Designing a minibinder against a Mesosutterella ACT domain-containing protein

The target is an ACT domain-containing protein from an unclassified Mesosutterella, possibly just one domain of it.

Target sequence: MEAAFKEAGLALQACPYLFAVAKIADPSGIDWSVPWTFVSSTPGELSIVCQEKALPASARPVSYGWKMIRVIGKMPFDAVGVMASLSGALAREGIPLLAFSSYDTDFLFVKSVHCSRALEALEKGGCRVRR

Starting binder: GDESEPLVFVQKRVKTKKKTFFLFYKIFRNKDFGKGKSNVIKFFKDGKLIDRSGEAKTAKDFIDASEKAVKKAE

Computed backbone of the complex, before any changes:
């Protein structure tokens, strides 16, 4: 499997797991041993995006049925324009999107019912999709 | 989400030649109406609105809006 970004445009891959988006009461129930866990701590809210199987017992409210699409390799130097273009393409299709950066790369979350259509829109925009 | 919920939420790490920082933005449906559908983008730094786009319909519109906001956030 090729994980490196070697050609023009971004390489993307849909993760095979189902994810949940939720608020949680505190961090004590988070299972860090399950990969692909994203936590946001802001004043008045602790939220998590994680595989559904790893959802903490305290999670309330919960939005189920999300798919993660990850960028393979490092983002290019001018990545803000690239992300704006990708998120804009999904917005034009009316597809809700939640996206986060890590230090090296970006992750996109869409509802599973929209995932095929989202990947098609991203391919039309110039991304290479690995299945 | 309710009636004012954004369609898209992005937290993007931005690297310019001068700085590295986070830009937060939300994309809303433009429900103003009468013509074809479009979007409005709101950009935030440190929890405060720092810029908003005009009507955004094309990829170029989104790219241009993001580049303007990056300059403001720098």
């Amino acid at each position: 499997m090729e994980a490196a970004f070697k050609e023009a445009g971004l390489a993307l891959q849909a993760c095979p797991y189902l994810f949940a988006v939720a608020k949680i009461a505190d961090p004590s129930g988070i299972d860090w041993s399950v990969p692909w866990t994203f936590v946001s701590s802001t004043p008045g809210e602790l939220s998590i995006v994680c595989q559904e199987k790893a959802l903490p017992a305290s999670a309330r409210p919960v939005s189920y049925g999300w798919k993660m699409i990850r960028v393979i390799g490092k983002m290019p130097f001018d990545a803000v324009g690239v992300m704006a273009s990708l998120s804009g393409a999904l917005a034009r299709e009316g597809i809700p999107l939640l996206a986060f950066s890590s230090y090296d790369t970006d992750f996109l979350f869409v509802k599973s019912v929209h995932c095929s259509r989202a990947l098609e829109a991203l391919e039309k925009g110039g991304c290479r999709v690995r299945r | 989400g309710d009636e004012s919920e954004p369609l898209v939420f992005v937290q993007k790490r931005v690297k310019t030649k001068k700085k590295t920082f986070f830009l937060f933005y939300k994309i809303f449906r433009n429900k103003d109406f009468g013509k074809g559908k479009s979007n409005v983008i709101k950009f935030f730094k440190d929890g405060k609105l720092i810029d908003r786009s005009g009507e955004a319909k094309t990829a170029k519109d989104f790219i241009d809006a993001s580049e303007k906001a990056v300059k403001k956030a720098e």

All structures and binding effects here are computed rather than measured, and may be mistaken.

In the model, does K12E/I27M tighten or loosen the complex? K12, on the binder's first strand, touches target V80 and M83 and forms a salt bridge with target D106. I27, on its second strand, meets target S87 and A91.

Prediction: It loosens the complex, and no reliable binding mode emerges. Glutamate probably repels D106, though I27M may contribute. The starting design remains the current lead.

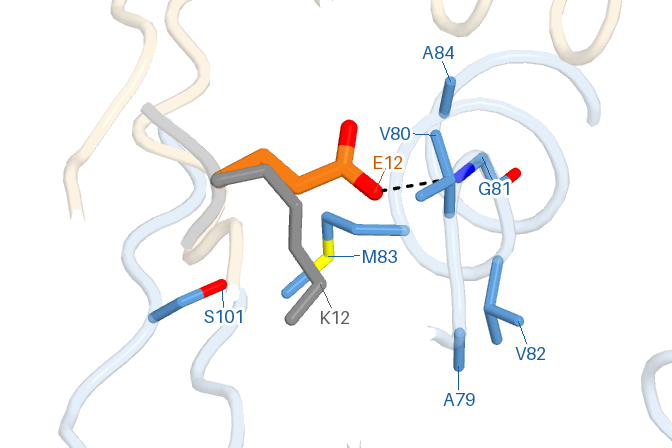
K12E near target V80, M83 and S101, with the old side chain gray, the new one orange and target residues blue. Dashes in these pictures mark polar contacts in a single prediction; the text follows the consensus of the predictions, so the two can differ.

Which direction does predicted binding move with F24S/T58E? Binder F24, on the second strand, has no lasting target contact, and loop residue T58 only grazes target R92.

Prediction: Sharply upward, and this mutant becomes the current lead. Glutamate may complement the positive charge of R92, but the contacts are essentially unchanged and do not explain the gain.

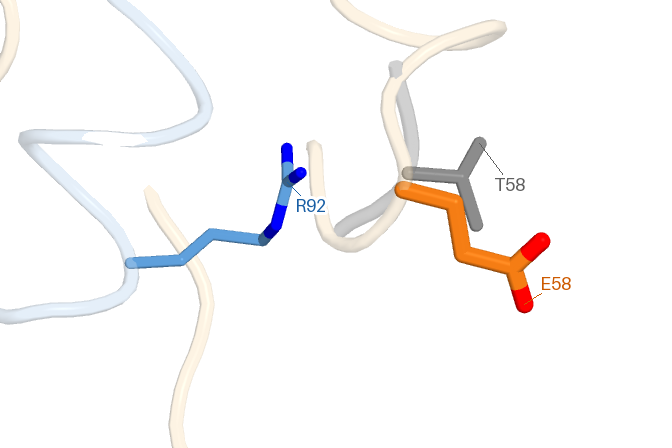
T58E beside target R92.

Would V10H/Q11Y be expected to mature affinity? On the binder's first strand, V10 rests against target A99, while Q11 touches target F100 and makes backbone hydrogen bonds with A99 and S101.

Prediction: No, it erodes affinity severely, leaving the binder's placement uncertain. Bulky rings may disturb the pairing between binder and target strands.

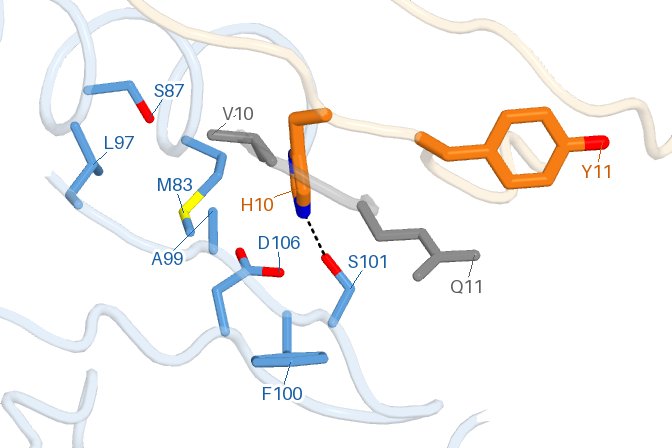
V10H/Q11Y near target A99, F100 and S101.

Weaker or stronger in the model: the binder with V10I/F62L? V10 meets target A99, and F62, on the binder's helix, covers A84, G88 and R92 of the target's helix.

Prediction: Much weaker, with no dependable docking. Leucine may cover the flat surface at G88 poorly, or isoleucine may crowd the paired strands.

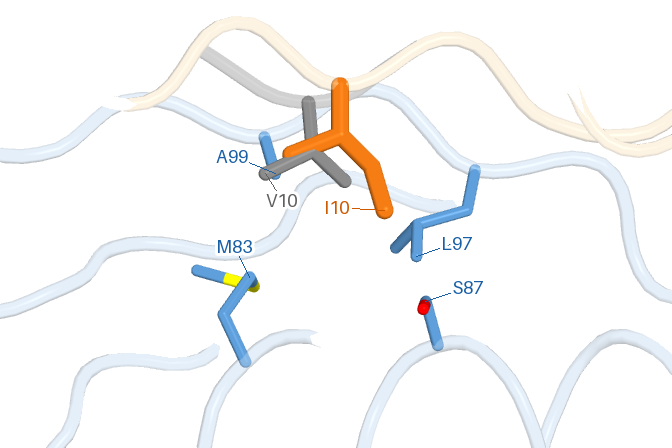
V10I near target M83, S87, L97 and A99.

If V8L/F9M were made, would you expect a stronger or weaker binder? On the first strand, V8 touches target A91 and L97. Binder F9 lies against target L98 and makes backbone hydrogen bonds with L97 and A99.

Prediction: Far weaker, and the complex is poorly defined. Valine and phenylalanine both favor strands, so replacing them may destabilize this pairing edge.

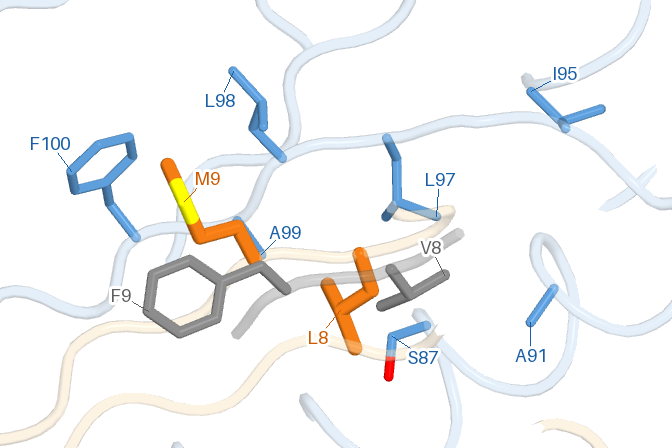
V8L/F9M near target A91, L97, L98 and A99.

Suppose E58I/F62H were present. Would the modelled binder become poorer? Its E58 brushes target R92, and its F62 spans target A84, G88 and R92.

Prediction: Yes, much poorer, without a trustworthy arrangement. Losing the charge near R92 could hurt, as could putting a polar ring on a largely nonpolar patch.

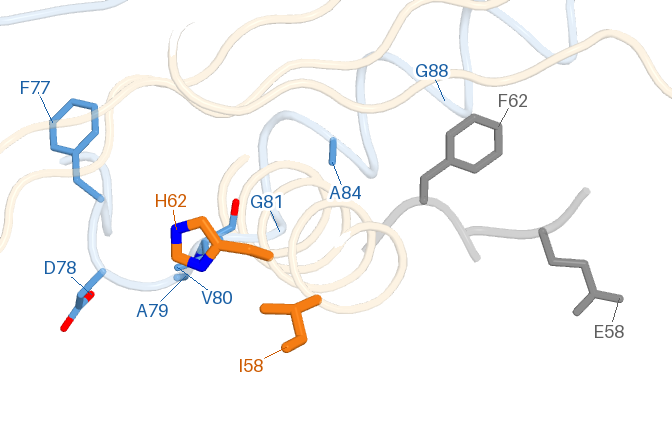
E58I/F62H overlaid on the earlier pose, near target V80, A84 and G88.

Does Q11F/E58G tighten or loosen the computed complex? Binder Q11 pairs with the target strand beside F100, and E58 lies at the fringe of target R92.

Prediction: It loosens it greatly, and the binder finds no clear position. As with tyrosine, a ring at 11 may fit badly, while glycine may make the loop too flexible.

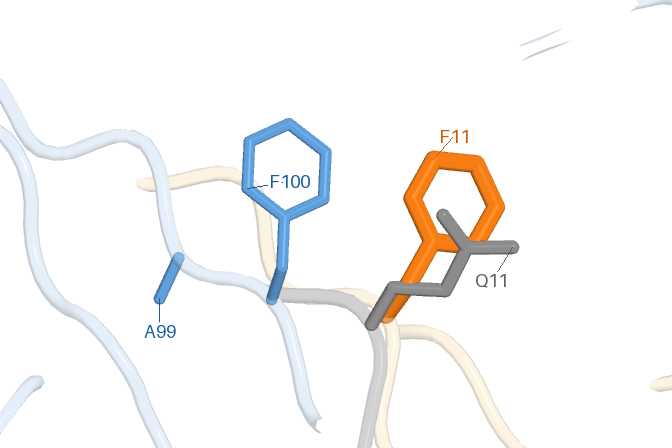
Q11F beside target A99 and F100.

Which way does modelled binding move with E58I/F62M? Binder E58 skims target R92, next to where F62 sits on the target helix.

Prediction: Steeply downward, with no convincing complex. Methionine keeps position 62 nonpolar, so the phenyl ring's shape may matter, but E58I, shared with the F62H mutant, could account for both drops.

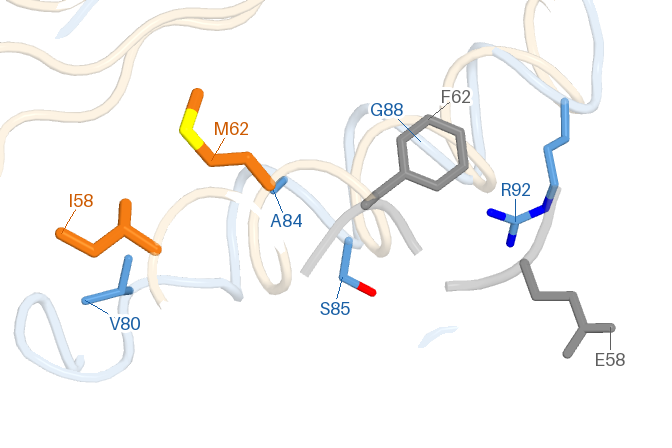
E58I/F62M overlaid on the earlier pose, near target A84, G88 and R92.

Would R29Q/E67P count as affinity-maturing in the model? R29, on the binder's second strand, just reaches target G94. E67, in the binder's helix, makes no consistent target contact.

Prediction: No, affinity falls sharply and the docking is uncertain. With so little contact at stake, proline disrupting the helix is the likelier cause.

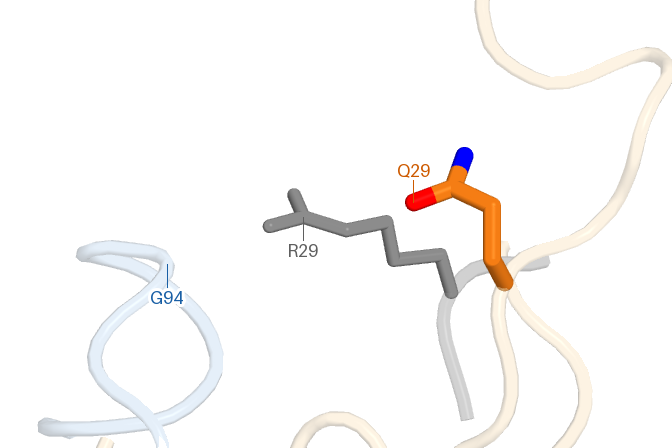
R29Q overlaid on the earlier pose, near target G94.

Weaker or stronger, as computed: the binder with D51E/I63V? D51, on the fourth strand, has no regular target contact. I63, on the helix, touches target G81 and S85.

Prediction: Stronger, and this mutant becomes the current lead. V63 keeps only G81, and binder F62 loses target R92, but binder Y25 now nestles against target M83 and A84. The smaller valine may let the binder settle differently, though D51E could also contribute.

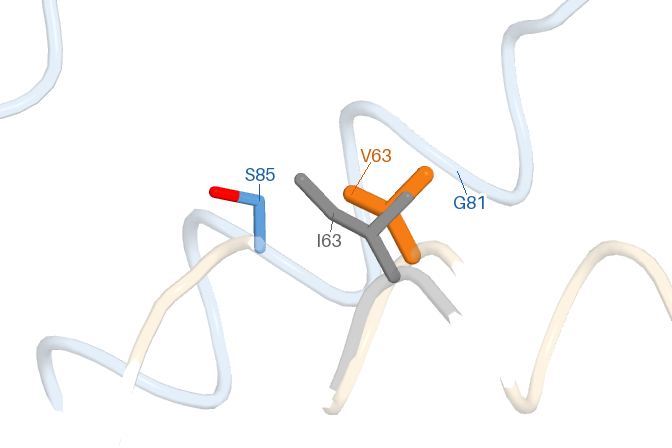
I63V beside target G81 and S85.

With V8E/Y25F, would you call the modelled binder stronger or weaker? V8 meets target A91 and L97. Y25, on the binder's second strand, lies against target M83, A84 and S87, hydrogen bonding to S87 and to the backbone of the other two.

Prediction: Much weaker, with no settled binding mode. Phenylalanine lacks the hydroxyl for those bonds, and glutamate brings charge to a nonpolar spot; either could be responsible.

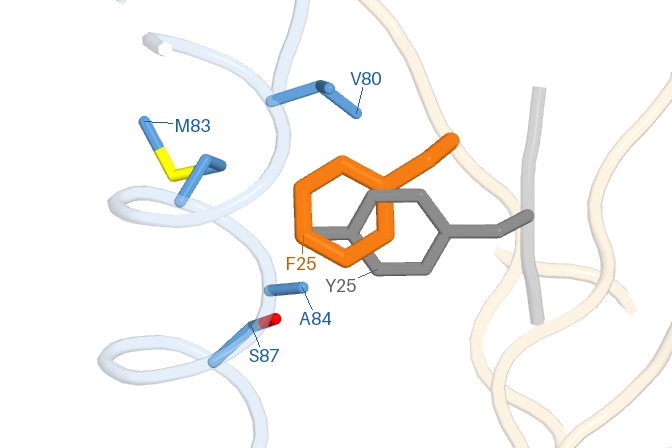
Y25F overlaid on the earlier pose, near target M83, A84 and S87.

Suppose V10E/R29K were present. Would predicted binding suffer? Binder V10 sits against target A99, and R29 makes glancing contact with target G94.

Prediction: Yes, badly, and the complex cannot be placed reliably. R29K is conservative, so burying a charge at 10 seems the more probable cause.

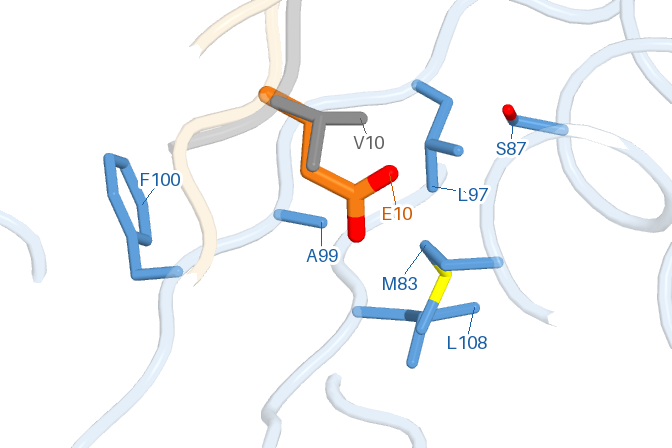
V10E overlaid on the earlier pose, near target M83, L97 and A99.

In the model, does N39F/S66F tighten or loosen the complex? N39, on the binder's third strand, lightly brushes target G88, A91 and R92. S66, on its helix, touches target V80.

Prediction: It tightens the complex, and this mutant becomes the current lead. F39 rests on target A91 and R92, while F66 covers target V80, G81 and A84. Binder F62 and V63 regain target R92 and S85, though K12, V14 and Y25 give up some packing. The rings probably bury more nonpolar surface, but their shares cannot be separated.

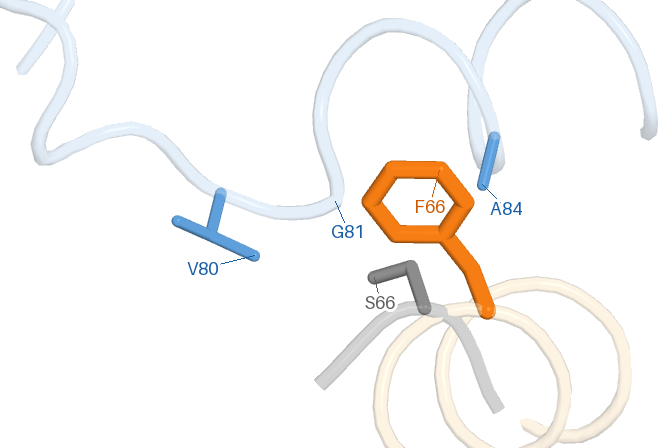
S66F beside target V80, G81 and A84.

Which direction does computed binding take with Y25I/I27V? Binder Y25 hydrogen bonds to target M83, A84 and S87, and I27 touches target S87 and A91.

Prediction: Far downward, leaving the docking unresolved. Both side chains shrink and the hydroxyl disappears, which probably leaves the target helix poorly held.

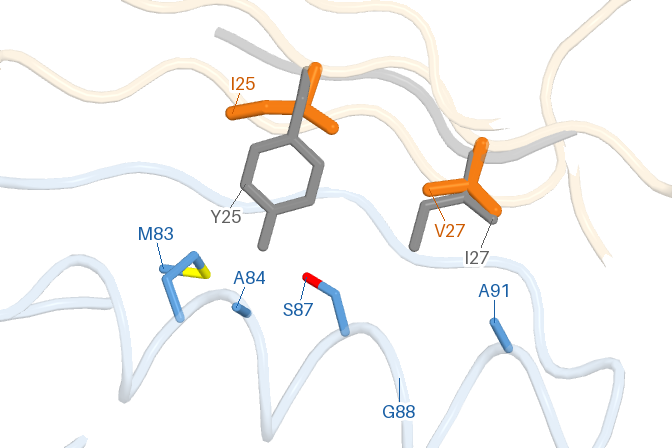
Y25I/I27V near target M83, A84, S87 and A91.

Would F39V/E58P be predicted to mature affinity? Binder F39 leans on target A91 and R92, and E58 just reaches that arginine.

Prediction: No, it erodes affinity heavily. P58 still grazes R92, but V39 loses steady contact, probably because it is too short. Proline also removes a charge and may strain the loop.

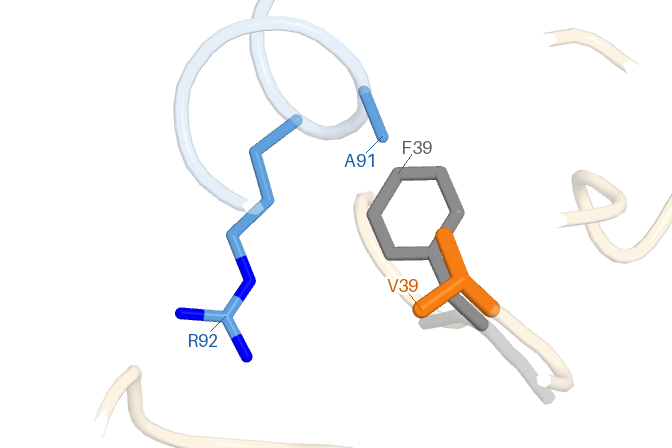
F39V near target A91 and R92.

Weaker or stronger in the model: the binder with F9R/F39G? F9 touches target L98 and pairs with the L97 and A99 backbone, while F39 covers target A91 and R92.

Prediction: Weaker. R9 keeps the backbone hydrogen bonds but loses L98, and G39 has no lasting contact, although binder V63 picks up target G81. The strand pairing survives, so lost nonpolar packing is the likely cost.

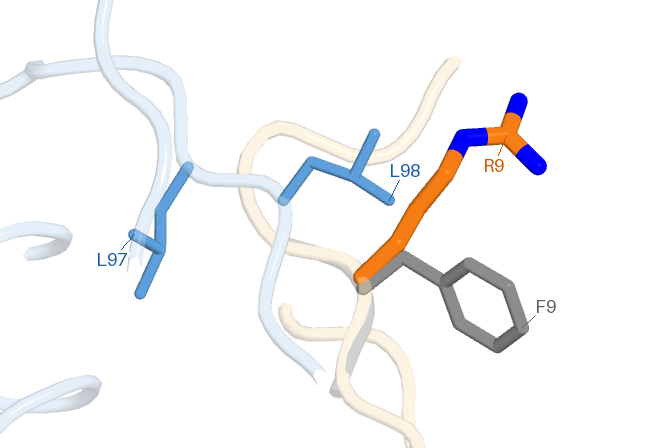
F9R beside target L97 and L98.

If Y25M/I27F were made, would you expect a stronger or weaker binder? Y25 hydrogen bonds to target M83, A84 and S87, with I27 alongside on target S87 and A91.

Prediction: Far weaker. M25 touches target M83 and A84 without hydrogen bonding, and F27 keeps isoleucine's partners. Nonpolar contact apparently cannot replace the hydroxyl, though the bulk of F27 may also matter.

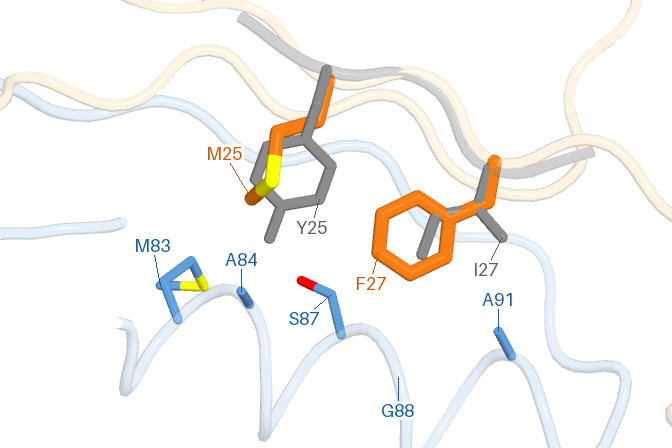
Y25M/I27F near target M83, A84, S87 and A91.

Suppose V8H/F22H were present. Would the modelled binder become poorer? V8 contacts target A91 and L97, and F22, on the second strand, skims target S101.

Prediction: No, about as good as before, and the current lead stays. H8 adds contacts with target S87, L90 and P96 and a hydrogen bond to the I95 backbone, while H22 has no steady partner. Binder Y25 loses its bonds to the target backbone and I27 loses target S87, so gains and losses may cancel.

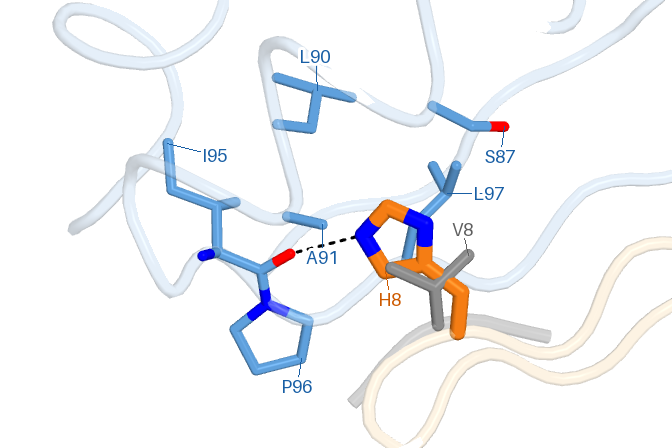
V8H among target S87, L90, A91, I95, P96 and L97.

Does V10I/Y25F tighten or loosen the predicted complex? Binder V10 meets target A99, and Y25 hydrogen bonds to target M83, A84 and S87.

Prediction: It loosens it greatly, with no credible docking. The missing hydroxyl or crowding at 10 could explain this; both substitutions appeared in earlier weakened mutants, but neither was tested alone.

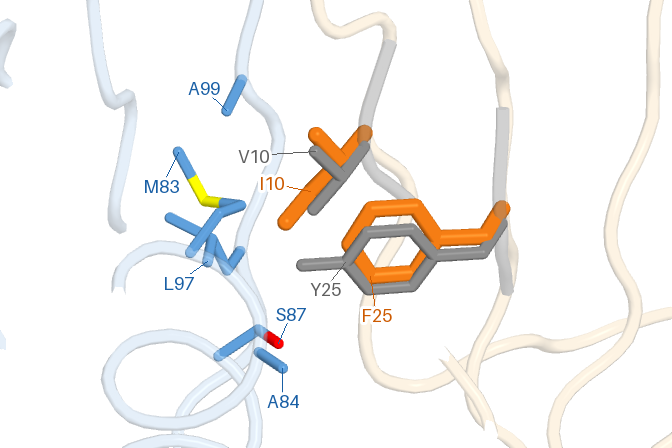
V10I/Y25F near target M83, A84, S87, L97 and A99.

The best design overall carries F24S/N39F/D51E/T58E/I63V/S66F. It is predicted to bind far better than the starting design, with a confidently modelled interface.

Final binder: GDESEPLVFVQKRVKTKKKTFFLSYKIFRNKDFGKGKSFVIKFFKDGKLIERSGEAKEAKDFVDAFEKAVKKAE

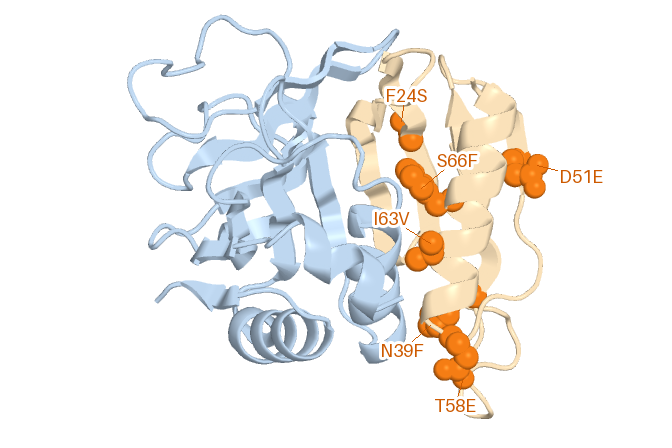
The final complex, with the target pale blue, the binder pale orange and side chains that differ from the start as orange spheres.

What does this target want from a binder? The predictions favor a strand, binder L7 to R13, paired with target L97 to S101. It carries nonpolar L7 and F9, a compact V8 and V10, Q11 beside target F100, and a positive K12 facing target D106. Histidine at 8 also appears tolerated.

Against the target helix and the loop before it, they favor binder Y25 with its hydroxyl, a medium-sized nonpolar I27, phenylalanines at 39, 62 and 66, and the small V63. Serine at 24 and glutamates at 51 and 58 accompany predicted gains without clear contact explanations.

They disfavor negative charge at 8, 10 or 12, larger side chains at 10 and 11, loss of the Y25 hydroxyl or the rings at 9, 39 and 62, and proline in the binder's helix. Because every mutant carries two substitutions, each single-position preference remains an inference.